# Reshaping a minibinder against a Holliday junction resolvase

A phenylalanine on a β-strand sat at the heart of this site, flanked by nonpolar side chains and a backbone edge available for pairing. It belonged to a Holliday junction resolvase from Caudoviricetes, a type of enzyme that cuts four-way DNA junctions.

Target sequence: MYHEFYDKKATDTRSEDAHQVDSIAWLRYKFPTWIVFHVNNEGKKGIGQSVKDQMKGLLKGVPDILIIPDRSQCKYGFIAIELKRAKKSLSHVSDEQKKFLERVNENGGFGALCYGVEQVKVAIEEALK

Starting binder: QRRRRFDRLARELLEALARLARESFDDDDDVVLEFSAGGQTLSMEAPAKHFSELLGRNDDAIEAFLKMLFAFSEAPRDDDDFSISIRSV

The two are predicted to dock like this:
């Protein structure tokens, strides 16, 4: 099981990249003692078919944002956020992405699927409870 | 053996972080931690000061990070299949 955060009343039409920029900026501003990684998927361009086949194996489904929180503030050892646009109808979530978030939860982390930056904030509030 | 791979990955991370702590970076610089496994590379970008803060906190933060990386690997791998490096962007 993984956490899902979605607001069906959301009107935000911005791109996933816009949400990612805002999410990382908010995380780094709000939690200056947390380590917030922006994850680059190096297989997105210029890579041959053999790399794409390998991406299905070991490192597939890695989310866009990985966080090592300050343990004095958060009970989870790490947080992983798969970020999508605010509207579900404009987004696709792969089985690999879902399985990755489940592995995060099974290994002492907080794995969350977030539809937009406002849902990232809700997810972090839940993780801090 | 999983324990041996975990210990090796821990040493590589600590060596990379120690090297980063000795190097001079601008406060605004981003660095990339590259985790390579089985011919695949995952790149994780963060400000250089955050990597220094990871070293300065304690073993709990380093252990949590290593557990995160190890959890990404579902199948046993040869020890030579794992590596960690840090570079500037």
């Amino acid at each position: 099981m993984y956490h899902e955060f979605y607001d069906k009343k959301a009107t935000d039409t911005r791109s996933e990249d816009a949400h990612q920029v805002d999410s990382i900026a908010w995380l780094r501003y709000k939690f200056p003692t947390w380590i917030v990684f922006h994850v680059n998927n190096e297989g997105k361009k210029g890579i041959g078919q053999s790399v794409k086949d390998q991406m299905k194996g070991l490192l597939k489904g890695v989310p866009d944002i990985l966080i090592i929180p300050d343990r004095s503030q958060c009970k989870y050892g790490f947080i992983a956020i798969e970020l999508k646009r605010a509207k579900k109808s404009l987004s696709h979530v792969s089985d690999e992405q879902k399985k990755f978030l489940e592995r995060v939860n099974e290994n002492g982390g907080f794995g969350a699927l977030c539809y937009g930056v406002e849902q990232v904030k809700v997810a972090i509030e839940e993780a801090l409870k | 053996q999983r324990r041996r791979r975990f210990d090796r990955l821990a040493r590589e991370l600590l060596e990379a972080l120690a090297r980063l702590a000795r190097e001079s970076f601008d406060d605004d610089d981003d660095v990339v931690l590259e985790f390579s496994a089985g011919g695949q590379t995952l790149s994780m970008e963060a400000p250089a000061k955050h990597f220094s803060e990871l070293l300065g906190r304690n073993d709990d933060a380093i252990e949590a990070f290593l557990k995160m990386l190890f959890a990404f690997s579902e199948a046993p791998r040869d020890d030579d299949d794992f590596s960690i490096s840090i570079r500037s962007v």

All structures and binding outcomes here came from computational prediction, not measurement.

At the start, the binder's strand 2 paired with target H38 and N40. Binder M44, A46, F51 and F65 surrounded that central phenylalanine, target F37, while helix 3 reached target L66, F78 and F100. Each mutant was made from and compared with the best design so far, called the template.

## M44V, E53M and A71V

Together, M44V, E53M and A71V were computed to be favorable and entered the template. On strand 2, V44 kept target F37 but lost L66. On helix 2, where glutamate had only grazed target P32, M53 lay against target T33 and I35. On helix 3, V71 kept alanine's contact with target N107 and added R103 and V104, including a backbone hydrogen bond to R103. Broader nonpolar coverage was a plausible cause.

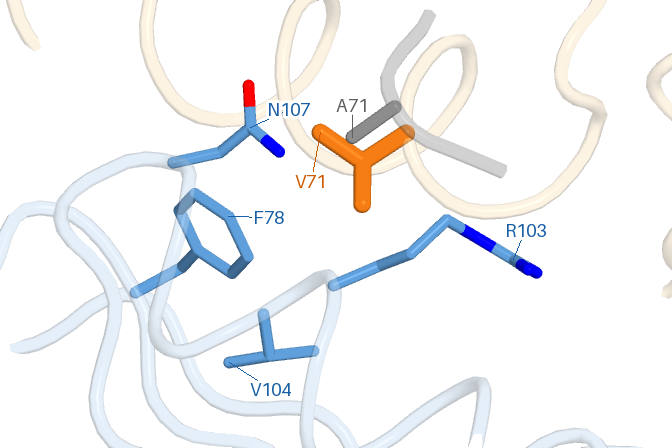
A71V beside target R103, V104 and N107, with the old side chain gray, the new one orange and target residues blue. Only one of the repeated predictions is pictured each time, with dashes for its possible hydrogen bonds; the discussion ignores those that don't recur across predictions.

## H50N and F72W

The H50N and F72W mutant was computed to be unfavorable and was set aside. Asparagine on helix 2 preserved the hydrogen bond to the target V36 backbone but no longer reached R28. Tryptophan on helix 3 lost target P63 and V104, suggesting that the larger ring fitted this nonpolar patch less well.

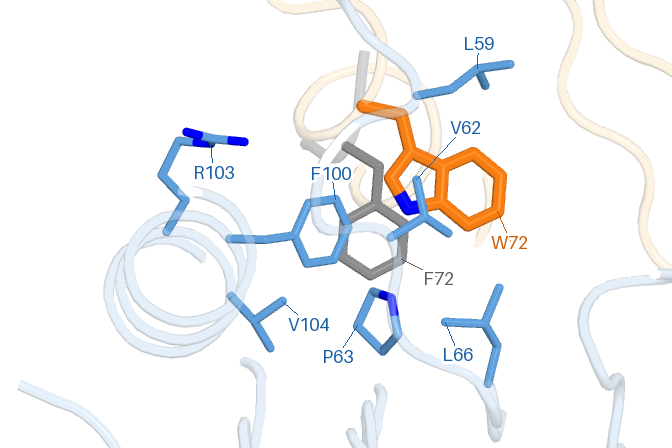
F72W among target V62, P63, L66, F100 and V104.

## F65S and V71I

Swapping in F65S and V71I was predicted to be severely damaging, and no reliable complex emerged. On helix 3, F65 had covered target F37 and I68, which a small polar serine could hardly do. Isoleucine may also have crowded target R103 and V104.

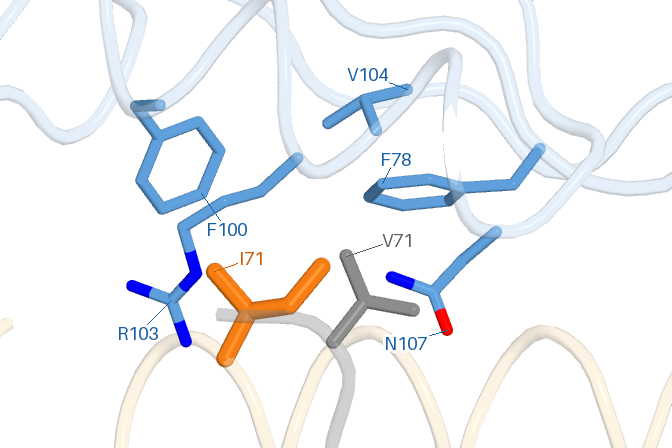
V71I near target F78, R103, V104 and N107.

## H50Q and A64S

H50Q with A64S was predicted to be advantageous, and both swaps were carried forward. Like histidine, glutamine touched target R28 and I35 while hydrogen bonding to the V36 backbone, a span the shorter asparagine had not managed. On helix 3, S64 settled against target I68, which alanine had only brushed. Either swap could have supplied the gain.

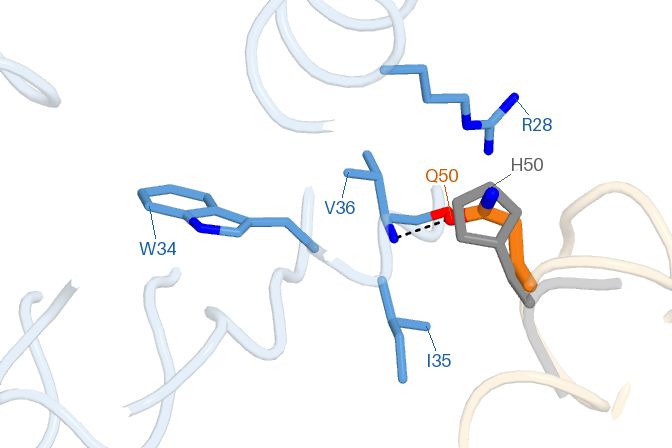
H50Q beside target R28, I35 and V36.

## V44A and K67I

The pair V44A and K67I was computed to be strongly unfavorable. Alanine still met target F37, though with less surface to bury. On helix 3, isoleucine could not reproduce lysine's hydrogen bond to the target N107 backbone and scarcely met the target.

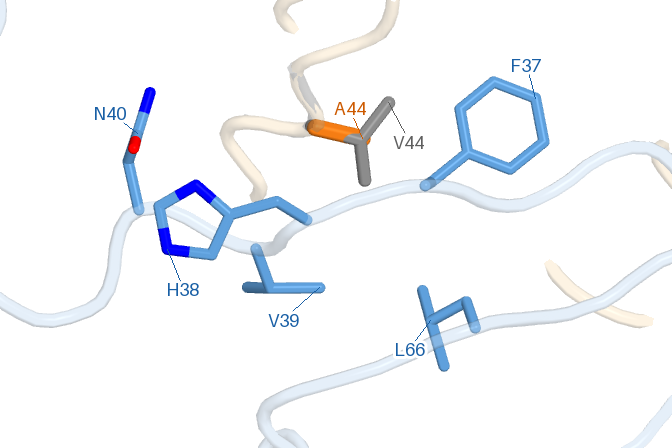
V44A near target F37, H38 and L66.

## G39F and L54I

G39F and L54I were predicted to be damaging, for reasons their own contacts did not reveal. Binder loop position 39 still only skimmed target K56 and G57, and position 54 on helix 2 still rested on target I35. Elsewhere, contacts with target R28 and N107 disappeared while others formed.

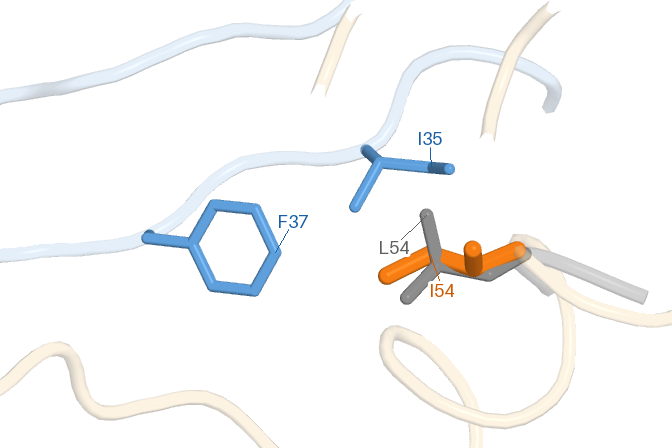
L54I beside target I35 and F37.

## L42A, R57N and K67R

Combining L42A, R57N and K67R was computed to be highly unfavorable. The binder's loop residue R57 had hydrogen bonded to the backbone of target T33 and P69, whereas asparagine made no lasting contact, probably for lack of reach. On strand 2, A42 touched target L59 in place of V62. R67 retained the bond to target N107, making it the least obvious culprit.

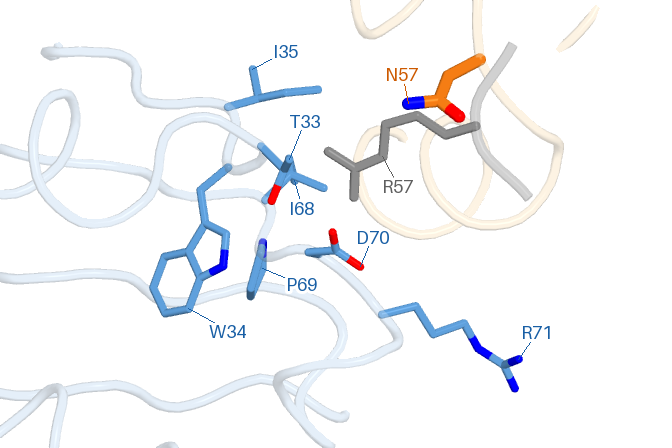
R57N near target T33, I35, P69 and D70.

## S43P and E45Q

S43P and E45Q, both on strand 2, were computed to be favorable and joined the template. Proline often disrupts strands, but here the backbone bond to target N40 survived, and the ring added packing against target N40 and L58. Glutamine repeated glutamate's contacts with target H38 and N40. The new packing may have helped, as may the removal of a negative charge.

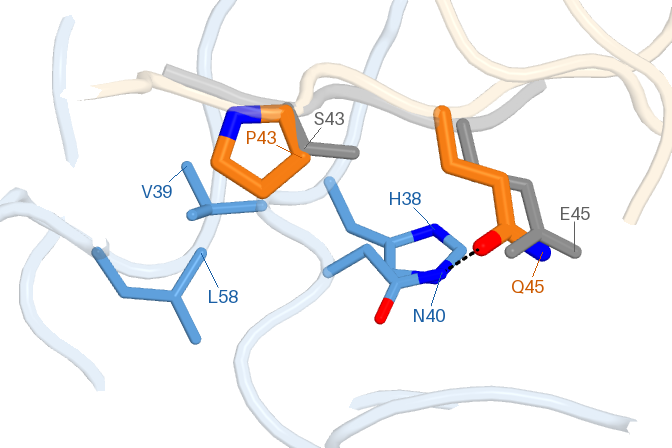
S43P and E45Q along target H38, V39, N40 and L58.

## R57Y and M68F

The aromatic swaps R57Y and M68F were predicted to be very damaging. Tyrosine gave up arginine's bonds to target T33 and P69 and its contact with I35. On helix 3, F68 kept target L66 and F78 but exchanged target I68 for F100. Rigid rings seemed poor substitutes for these long, flexible side chains.

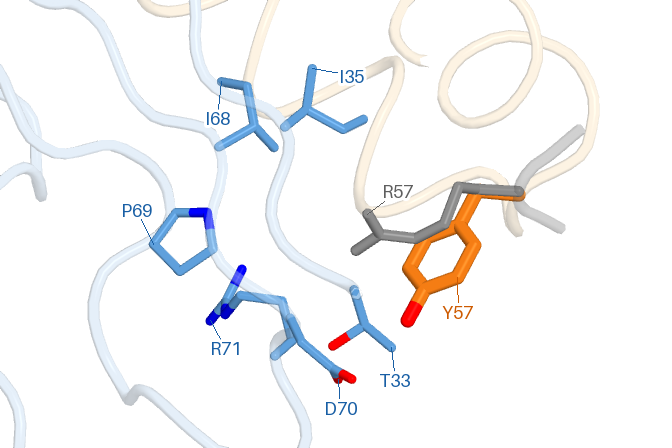
R57Y beside target T33, I35 and P69.

## V44H and A46T

With V44H and A46T, the mutant was computed to be markedly unfavorable and could not be placed on the target with confidence. Both original strand 2 residues had lain against target F37. Larger, more polar replacements plausibly crowded that ring and disturbed the neighboring strand pairing.

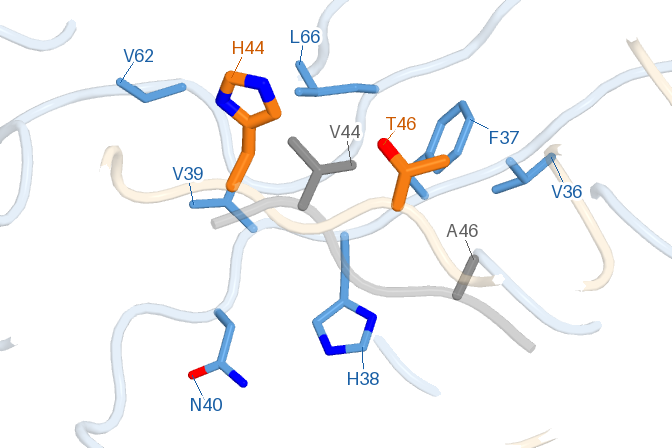
V44H and A46T overlaid on the template's pose, near target V36, F37 and H38.

## L42F and F65E

L42F plus F65E was predicted to be severely damaging, leaving the binding mode uncertain. Glutamate would have put a charge against target F37 and I68, where burial is costly without a partner. Phenylalanine may also have been too bulky for leucine's place on target V39 and V62.

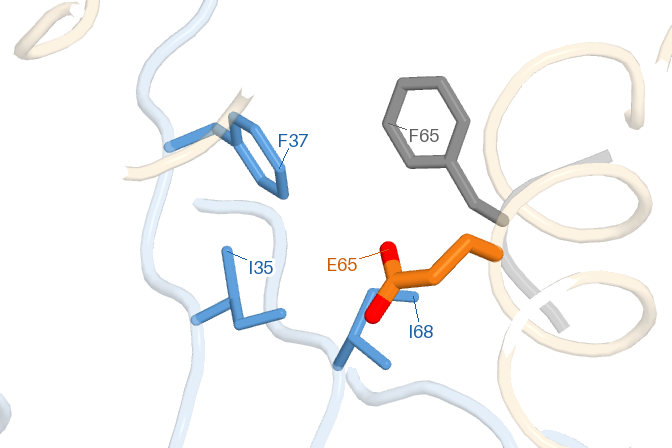
F65E overlaid on the template's pose, with target I35, F37 and I68.

## A61G and M68L

Two helix 3 swaps, A61G and M68L, were computed to be strongly unfavorable. Leucine held target L66 and F78 but lost target I68, and binder F72 slipped off target P63 and V104. Position 61 remained marginal to the interface, although glycine could have loosened the helix.

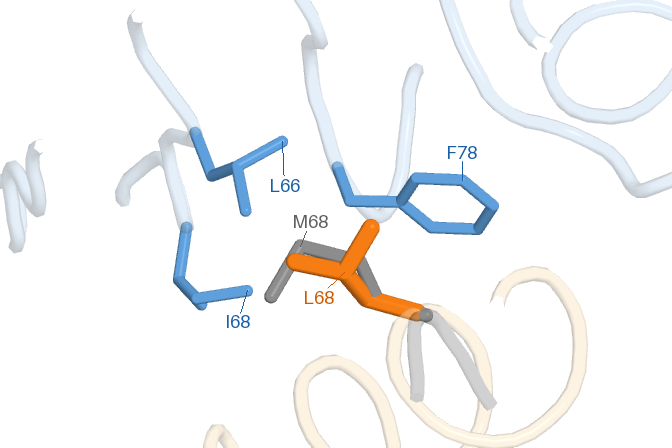
M68L among target L66, I68 and F78.

## V44S and V89I

V44S together with V89I was predicted to be highly damaging, and the model gave no dependable bound arrangement. Serine replaced the nonpolar cover on target F37 with a hydroxyl. That seemed a likelier cause than the conservative swap at the binder's terminus, where V89 had touched target K45.

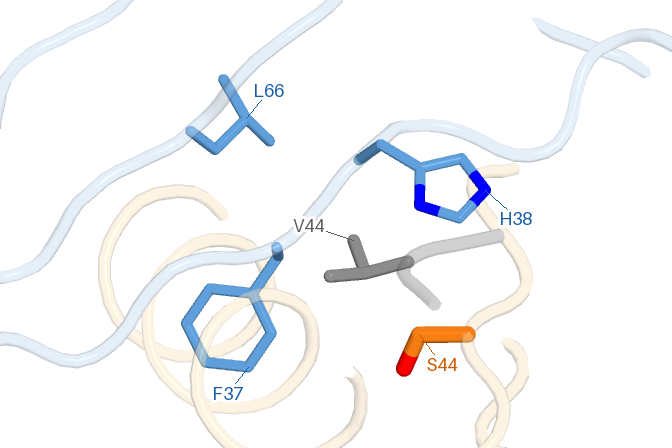
V44S overlaid on the template's pose, beside target F37, H38 and L66.

## Q50N and F65Y

The combination of Q50N and F65Y was computed to be very unfavorable. Asparagine kept target I35 but lost both R28 and the V36 hydrogen bond, again suggesting insufficient length. Tyrosine still covered target F37 and I68, though its hydroxyl may have been awkward to bury.

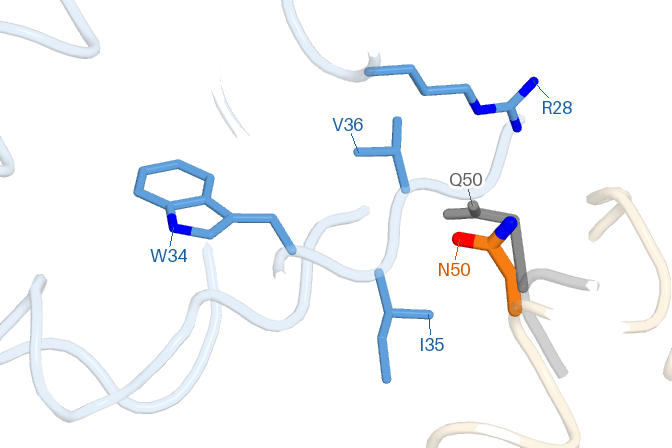
Q50N near target R28, I35 and V36.

## Q40H, P47L and V71Y

Introducing Q40H, P47L and V71Y was predicted to be severely damaging, with no trustworthy complex to inspect. On strand 2, Q40 had touched target L59 and P47 had leaned on target R28. V71 had nestled among target F78, R103, V104 and N107, a space perhaps too tight for tyrosine. The effects could not be separated.

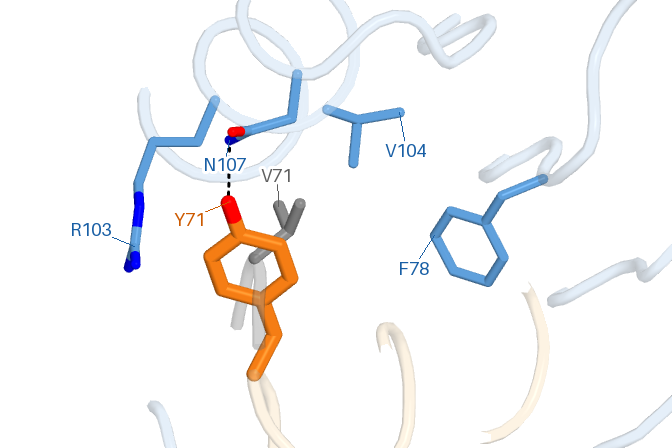
V71Y with target F78, R103, V104 and N107.

## L54M and F72W

L54M and F72W were computed to be strongly unfavorable. Methionine kept target I35 and added F37, but tryptophan left target V62, P63, L66 and V104, touching only L59 and F100. Its appearance in another losing mutant strengthened the suspicion that tryptophan was oversized here.

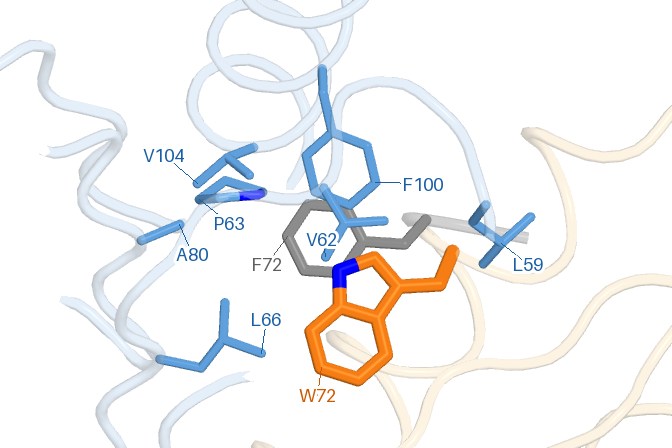
F72W beside target L59, V62, L66 and F100.

## E34H, M53A and F65V

The mutant carrying E34H, M53A and F65V was predicted to be damaging. Alanine largely withdrew from target T33 and I35, and valine kept target I68 but not F37. Position 34 on strand 1 had little contact either way. The setback was milder than in the other F65 mutants, possibly because valine remained wholly nonpolar.

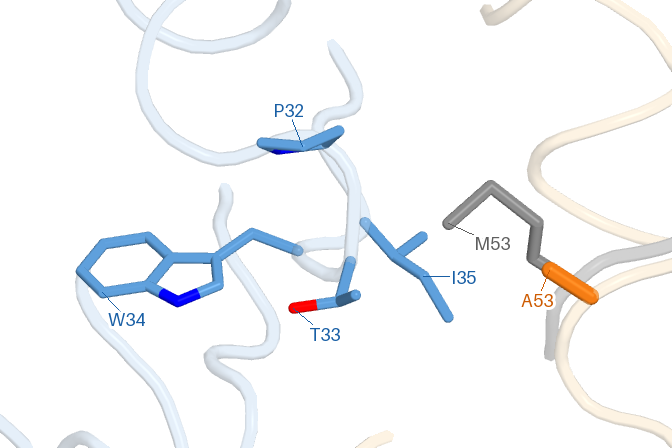
M53A near target P32, T33 and I35.

## Q40K and E74G

Q40K and E74G were predicted to be tolerated, with no clear gain, so the template stayed unchanged. Lysine lay against target L59 as glutamine had. Glycine removed a salt bridge from the binder's loop to target K99, suggesting that this ion pair mattered little, unless the other swap compensated.

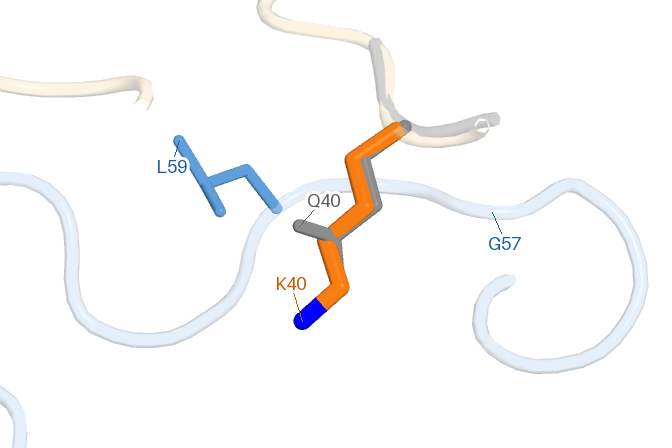
Q40K beside target G57 and L59.

## L66I, F72L and E74G

L66I, F72L and E74G were predicted to be advantageous and were adopted. Leucine at position 72 kept target L66 and gained a backbone hydrogen bond to R103, while giving up target V62, P63, F100 and V104. Binder position 66 made no persistent target contact before or after, and G74 again dropped the salt bridge. The contacts did not readily explain the gain, though a smaller residue might have let helix 3 seat more comfortably.

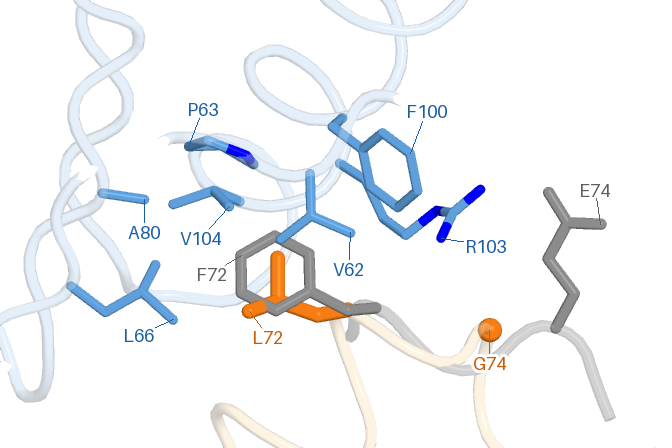
F72L and E74G near target L66, F100, R103 and V104.

## The resulting binder

That mutant was the best overall, computed to be far more favorable than the start. It carried S43P, M44V, E45Q, H50Q, E53M, A64S, L66I, A71V, F72L and E74G.

Final sequence: QRRRRFDRLARELLEALARLARESFDDDDDVVLEFSAGGQTLPVQAPAKQFSMLLGRNDDAIESFIKMLFVLSGAPRDDDDFSISIRSV

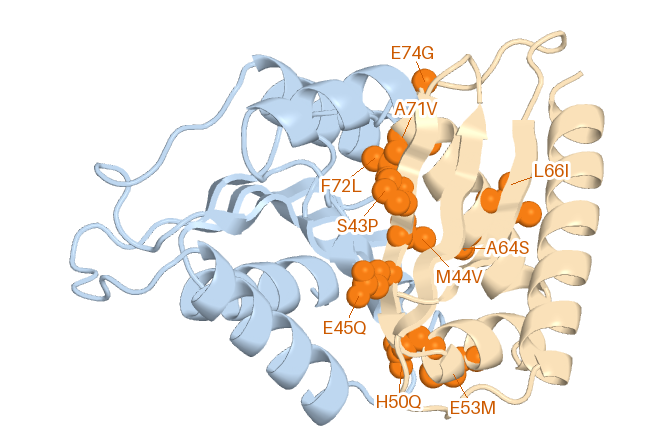
The whole final complex, with the target pale blue, the binder pale orange and side chains differing from the start as orange spheres.

## What the predictions favored

Because swaps came in groups, preferences at single positions remained inferences. The predictions favored a binder strand paired with the backbone of target H38, N40, G57 and L59, through binder Q45, P43 and T41. Beside it, they favored a nonpolar enclosure for target F37, built from small V44 and A46 and aromatic F51 and F65, with binder L42 covering target V39 and V62.

Around that core, reach appeared important. Favored designs used glutamine at 50 to span target R28 and V36, methionine at 53 to cover target T33 and I35, and arginine at 57 to bond with the target backbone. On helix 3, they had flexible methionine at 68 across target L66, I68 and F78, compact valine at 71 and leucine at 72.

The predictions argued against polar or charged groups at binder positions 44 and 65, shrinking either residue, shorter side chains at 50 and 57, and tyrosine at 71 or tryptophan at 72. Nonpolar side chains of closely matched size seemed to count for more than added bulk or a peripheral salt bridge.